Mutations in a nanobody designed against a DUF1652 domain-containing protein

The target, a DUF1652 domain-containing protein: MFPLLQLCQIVESGFYPLSCTCTVNPDGSLRVTIIDPESGRVKLLITGVSTATLTSVRETANFIGELRTELKAGRRAFAG

The starting nanobody, numbered sequentially along its chain: QVQLVESGGGMVQPGGSLRLSCAASGFTSEYYMMSWVRRAPGKGPEWVSYILEFLGIIDYADSVKGRFTISRDNAKNTLYLQMNSLKPEDTALYYCARKDLIKTEDPRPIWGQGTQVTVSS

Here is the predicted structure of the unmutated complex.
């Protein structure tokens, strides 16, 4: 199990070369913003991400994989 | 002491293949990214491929996708880049890099010295 700061660092690493900012909301949920650093356009913004199921490396990798799939699909940007 | 040593570069004709190696030593964390970055003459660095083994993630730049394959041999602690269907624009100095992602005060990657790949048309 990762502390929340480490969890955010791991999530941020999963989207290179895109810029990813992962922050913790006051209620303990995550806010994930993914930006194309060349254009500055927001590619994906998800807020209110529950960390209840992000308690292992496998679960965190699954979450990142789901977001990467959304990014590769392009116009299927689902916020949650 | 952490260290990365690249090898396997050389001269090859267009359409040819090379396999680059990056031997890593002295690293203790499993939470890292390893990557290949190249620098062509007169140009800035361009990322080529990376691996986040602990997440099971591998990715490639669009310019090399389908032609290059990144892989790792855990027993030898060695990263590979298999480069097929080489083109003159692949001519560059290829670097291996490693960045620890957790519990580091220093965010900077560790770099090897690079290995030259020359594809002559």

Every structure and effect described here was computed rather than measured.

1. The first round made Leu101Gln in the binder's CDR3, where leucine had rested against target Ser13, a helix residue. With glutamine in place, the target was predicted to be engaged better than by the starting design, and this variant became the parent. Gln101 still met Ser13, while binder Leu55, Ile57 and Ile102 lost touch with target Ile10, Ile64 and Phe2, respectively. These contacts did not explain the gain.

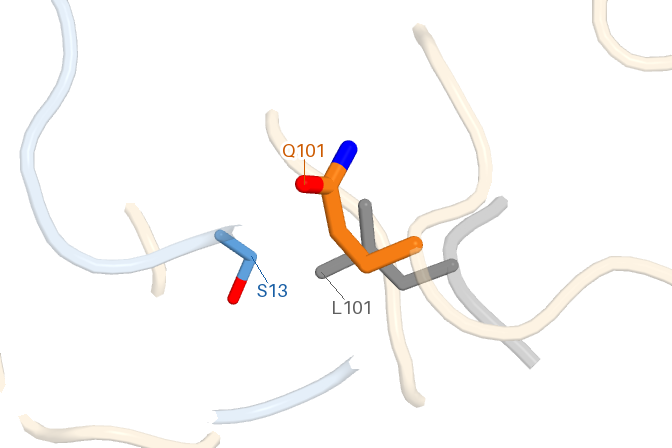
Leu101Gln beside target Ser13, with the old side chain in gray, the new one in orange and the target in blue. Each close-up shows one of several predicted models, with close polar atoms joined by dashes; some don't hold up in repeat predictions, and the text doesn't count them.

2. Gln101Ile replaced that glutamine at target Ser13, and Asp106Asn changed a CDR3 residue with no lasting target contact. The pair was a predicted gain for binding and was carried forward. Ile101 stayed against Ser13, Asn106 remained unengaged, and binder Lys103 gained a backbone hydrogen bond to target Gln9. A β-branched side chain or the loss of a charge may have settled the loop, but neither mutation was tested alone.

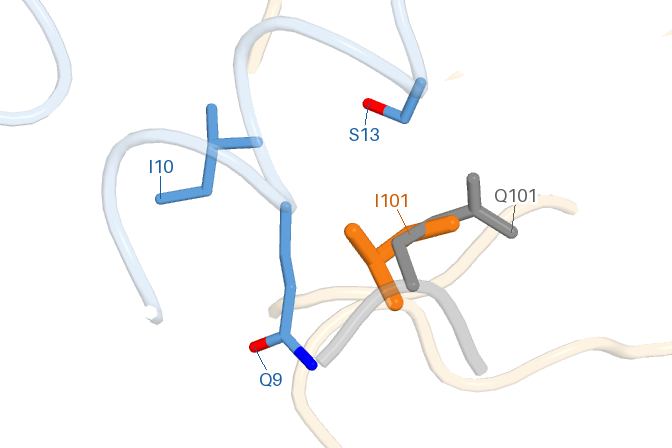
Gln101Ile with target Gln9, Ile10 and Ser13.

3. Leu52Lys altered a CDR2 leucine that also lay against target Ser13. The prediction was highly unfavorable, and the parent was kept. The variant could not be placed on the target with confidence. Lysine probably brought a charge into a sheltered spot, where it would have shed water without finding a compensating partner.

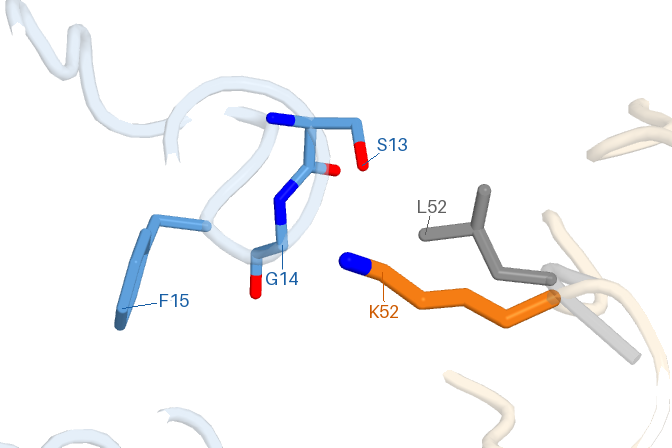
Leu52Lys laid onto the parent's pose, with target Ser13, Gly14 and Phe15.

4. Asp59Tyr replaced the CDR2 aspartate that formed a salt bridge with target Arg68. Against the parent, modelled binding was weaker, so the mutation was dropped. Tyr59 leaned on Pro17 in a target loop, and the binder's framework residue Trp47 lost its own contact with that proline. The variant had apparently given up a charge pair for packing that the parent already supplied.

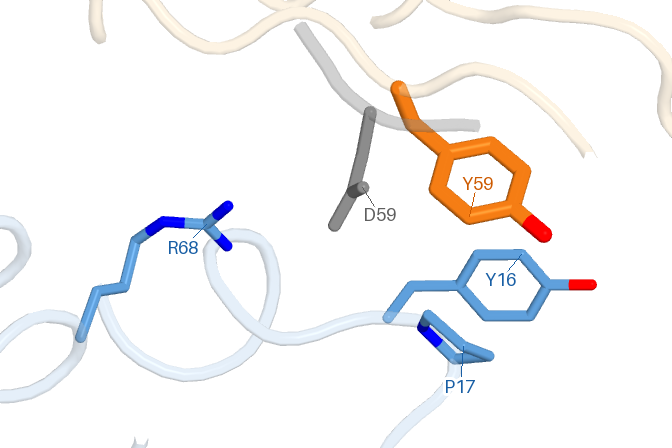
Asp59Tyr with target Tyr16, Pro17 and Arg68.

5. Phe54Trp, Ile57Thr and Ile101Leu came together, at binder positions that had touched target Ile10, Arg68 and Ser13, respectively. Predicted affinity fell far below the parent's, and none was retained. No reliable arrangement of the complex emerged. A larger ring at 54 and a smaller, more polar residue at 57 could both have disturbed CDR2 packing, but this round could not apportion the loss among the three.

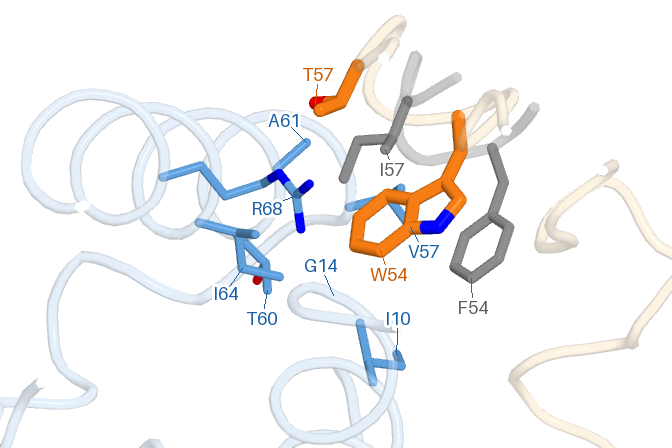
Phe54Trp and Ile57Thr with nearby target residues, including Ile10, Ile64 and Arg68.

6. This round combined Phe54Ser, Asp59Glu and Ile101Val. In the parent, Phe54 covered target Ile10, Asp59 paired with target Arg68, and Ile101 met target Ser13. With these mutations in place, computed engagement was far worse, and the parent stood. The binding geometry was too uncertain to read. Removing the aromatic ring was the most drastic chemical change and a plausible cause, although the longer acid and the shorter valine may also have mattered.

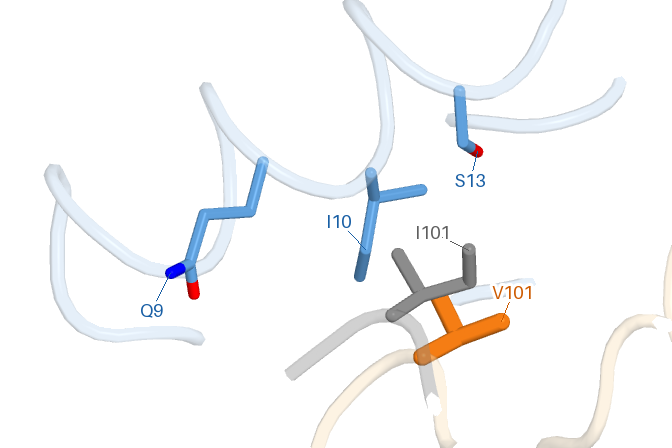
Ile101Val superimposed on the parent's pose, with target Gln9, Ile10 and Ser13.

7. Ile101Pro changed only the CDR3 isoleucine lying against target Ser13. As I read the prediction, it was a large loss for binding, and isoleucine stayed. The variant had no dependable position on the target. Proline restricts the backbone and lacks an amide hydrogen, so it may have distorted the stretch of CDR3 that presented Ile102 and Lys103 to the target helix.

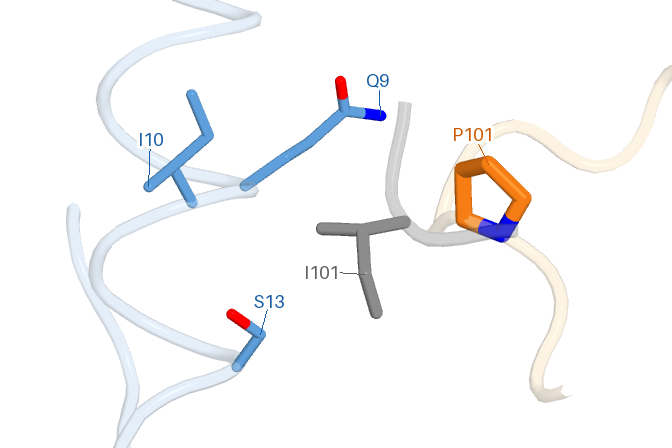
Ile101Pro laid onto the parent's pose, with target Gln9, Ile10 and Ser13.

8. Tyr31Trp in CDR1 was joined by Ile101Trp and Ile102Asn in CDR3. Tyr31 had contacted target Phe2, Ile101 target Ser13, and Ile102 target Gln6 and Ile10. The combination was computed to be very unfavorable and was set aside. No trustworthy contacts could be assigned. Two bulky indoles may have crowded the interface, or asparagine may have been a poor partner for the nonpolar Ile10.

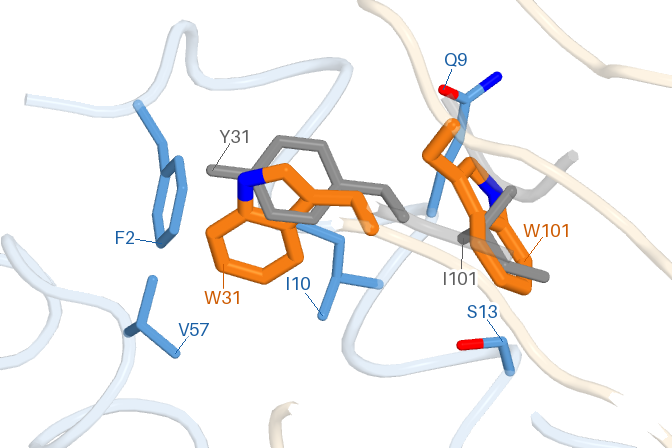
Tyr31Trp and Ile101Trp with target Phe2, Gln9, Ile10, Ser13 and Val57.

9. Phe54Val put a small branched side chain in place of the ring that sat on target Ile10. Predicted binding was weaker than the parent's, and phenylalanine was kept. Val54 touched target Phe2 instead, binder Met33 reached target Tyr16, and binder Leu55 traded target Ile64 for Val57 and Thr60. Binder Tyr50 lost its hydrogen bond to the Tyr16 backbone, and binder Ile57 left target Arg68. Such widespread changes suggested that the ring had helped hold CDR2 in register.

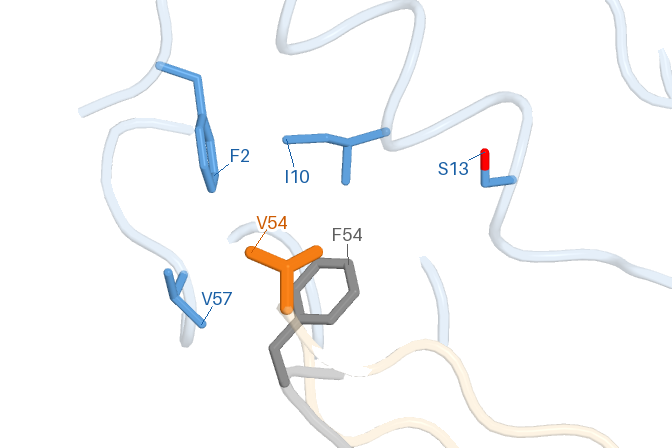
Phe54Val with target Phe2, Ile10, Ser13 and Val57.

10. Tyr32Ser changed a CDR1 residue with no persistent target contact, while Ile102Leu changed the CDR3 residue resting on target Gln6 and Ile10. Expected affinity roughly matched that of the parent, which remained in place. Ser32 found no steady partner, and Leu102 kept both of isoleucine's. The simplest reading was that either aliphatic isomer could cover this patch and that position 32 contributed little.

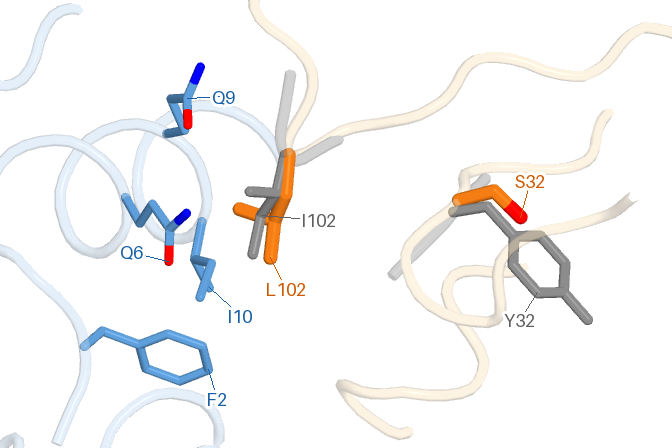
Ile102Leu and Tyr32Ser with target Phe2, Gln6, Gln9 and Ile10.

11. Phe54Trp was next made alone, enlarging the binder's ring at target Ile10. With tryptophan there, the target was predicted to be engaged less well than by the parent, and the mutation was discarded. Trp54 still lay on Ile10, so no lost contact accounted for the result. Taken with valine, it suggested a site sized for phenylalanine. The loss was smaller than in round 5, implying that one or both accompanying mutations had added to the damage there.

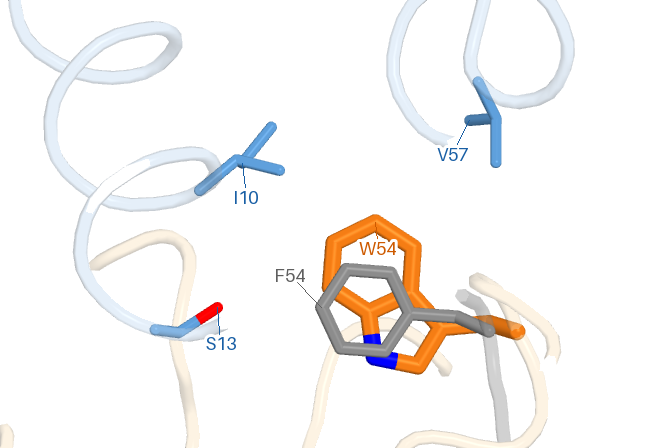
Phe54Trp with target Ile10, Ser13 and Val57.

12. Met33Ile, Leu52Ile and Ile102Thr changed one residue in each CDR. Met33 had only grazed target Ser13 and Tyr16, Leu52 had pressed on Ser13, and Ile102 had covered target Gln6 and Ile10. I took the prediction as a heavy loss for binding, and the parent was unchanged. The complex could not be modelled convincingly. Threonine may have offered Ile10 too little nonpolar surface, or branching at 33 may have upset local packing, but the effects were not separated.

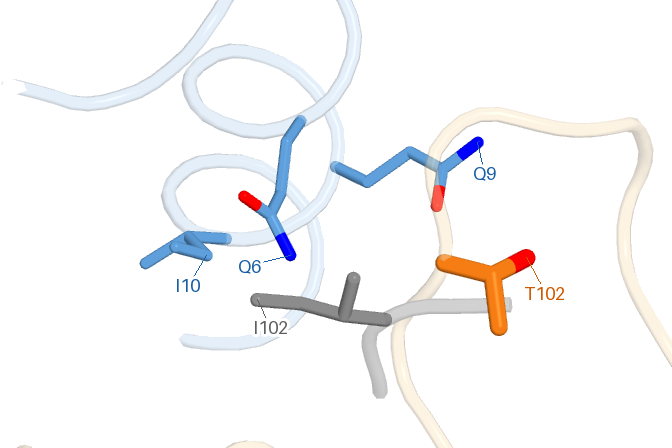
Ile102Thr with target Gln6, Gln9 and Ile10.

13. Ile57Leu moved the branch point of the CDR2 side chain lying along target Arg68. It had no appreciable effect on predicted binding and was not adopted. Leu57 kept Arg68 and also reached target Gly14, while binder Ile101 picked up target Gln9. Either isomer seemed adequate here, and additional contacts did not by themselves make a better design.

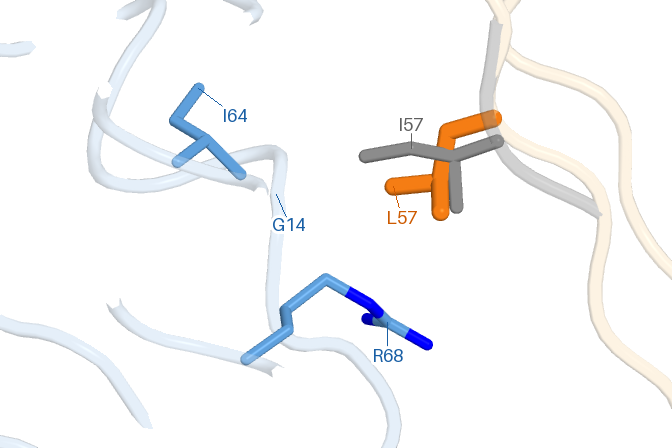
Ile57Leu with target Gly14, Ile64 and Arg68.

14. Leu52Asn and Leu55Phe replaced two CDR2 leucines. The first had touched target Ser13, and the second had nestled among the target's helical residues Ile10, Ala61 and Ile64. Compared with the parent, computed binding was far weaker, so both leucines stayed. No credible docking was obtained. An amide at 52 may have been costly to bury, as proposed for lysine, and a rigid ring at 55 may not have fitted the aliphatic patch.

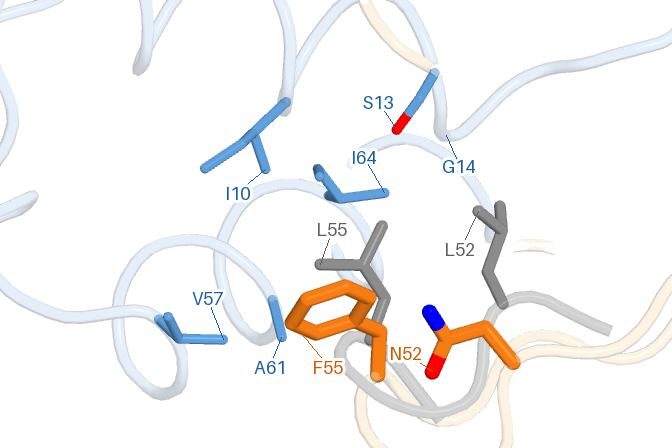
Leu55Phe and Leu52Asn overlaid on the parent's pose, with target residues including Ile10, Ser13, Ala61 and Ile64.

15. Leu52Ile was combined with Lys103Arg and Thr104Asp. Leu52 had lain against target Ser13, Lys103 had made a backbone hydrogen bond to target Gln9, and Thr104 had lacked a stable target partner. Predicted affinity increased, and the variant became the parent. Ile52 and Arg103 preserved their predecessors' interactions and Asp104 added none, so the contacts neither explained the gain nor singled out a mutation. Isoleucine's acceptance at 52 did suggest that the loss in round 12 involved the other mutations made there.

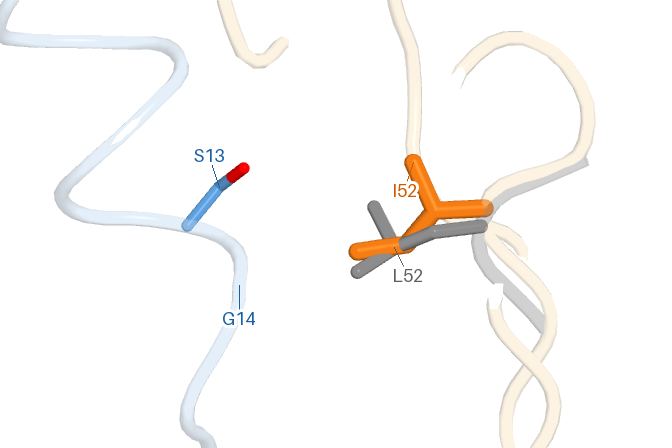
Leu52Ile with target Ser13 and Gly14.

16. Ile101Pro was tried in this new parent, where Ile101 touched both Ile10 and Ser13 of the target. With proline in place, modelled engagement was far worse, and the mutation was rejected. Once more the nanobody could not be positioned reliably. The same result in two backgrounds supported the inference that CDR3 needed a backbone shape or hydrogen bond that proline could not supply.

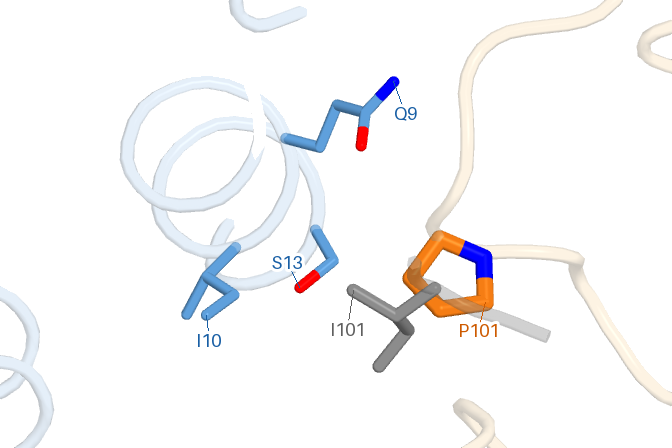
Ile101Pro with target Gln9, Ile10 and Ser13.

The best design overall was the one from round 15: QVQLVESGGGMVQPGGSLRLSCAASGFTSEYYMMSWVRRAPGKGPEWVSYIIEFLGIIDYADSVKGRFTISRDNAKNTLYLQMNSLKPEDTALYYCARKDIIRDENPRPIWGQGTQVTVSS

It differed from the start by Leu52Ile, Leu101Ile (by way of glutamine), Lys103Arg, Thr104Asp and Asp106Asn. Its predicted binding was far better than the starting design's, although confidence in the modelled interface was moderate.

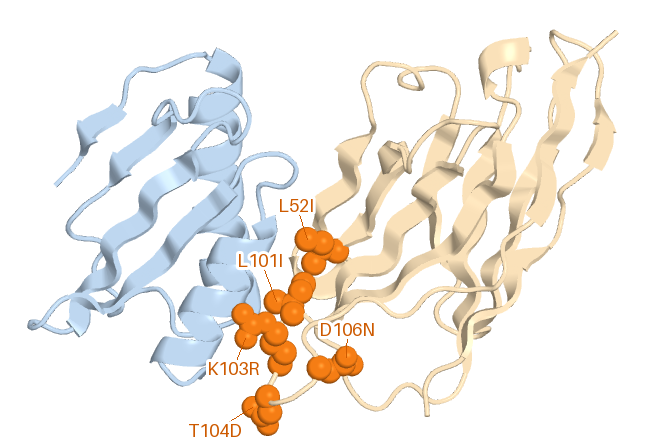
The whole final complex, with the target in pale blue, the binder in pale orange and the side chains that differ from the start as orange spheres.

Taken together, the predictions favored a binder that covered the target helix around Ile10 and Ser13 with closely fitted, mostly nonpolar side chains. In CDR2 this meant isoleucine or leucine at 52, phenylalanine at 54, and leucine at 55 reaching across to target Ala61 and Ile64. In CDR3 it meant isoleucine at 101, though glutamine also served, isoleucine or leucine at 102, and a backbone hydrogen bond from 103 to target Gln9. Target Arg68 was best met by binder Asp59, alongside an aliphatic residue at 57 and a hydrogen bond from Tyr50. Binder aromatics completed the site, with Tyr31 on target Phe2, Trp47 on target Tyr16 and Pro17, and Tyr50 on Tyr16, although none was varied alone.

The predictions disfavored lysine at 52, valine or tryptophan at 54, trading the salt bridge at 59 for tyrosine, and proline at 101. Less directly, because these came only in combinations, they also argued against small polar residues at 52, 54, 57 and 102, and bulky rings at 55 and 101.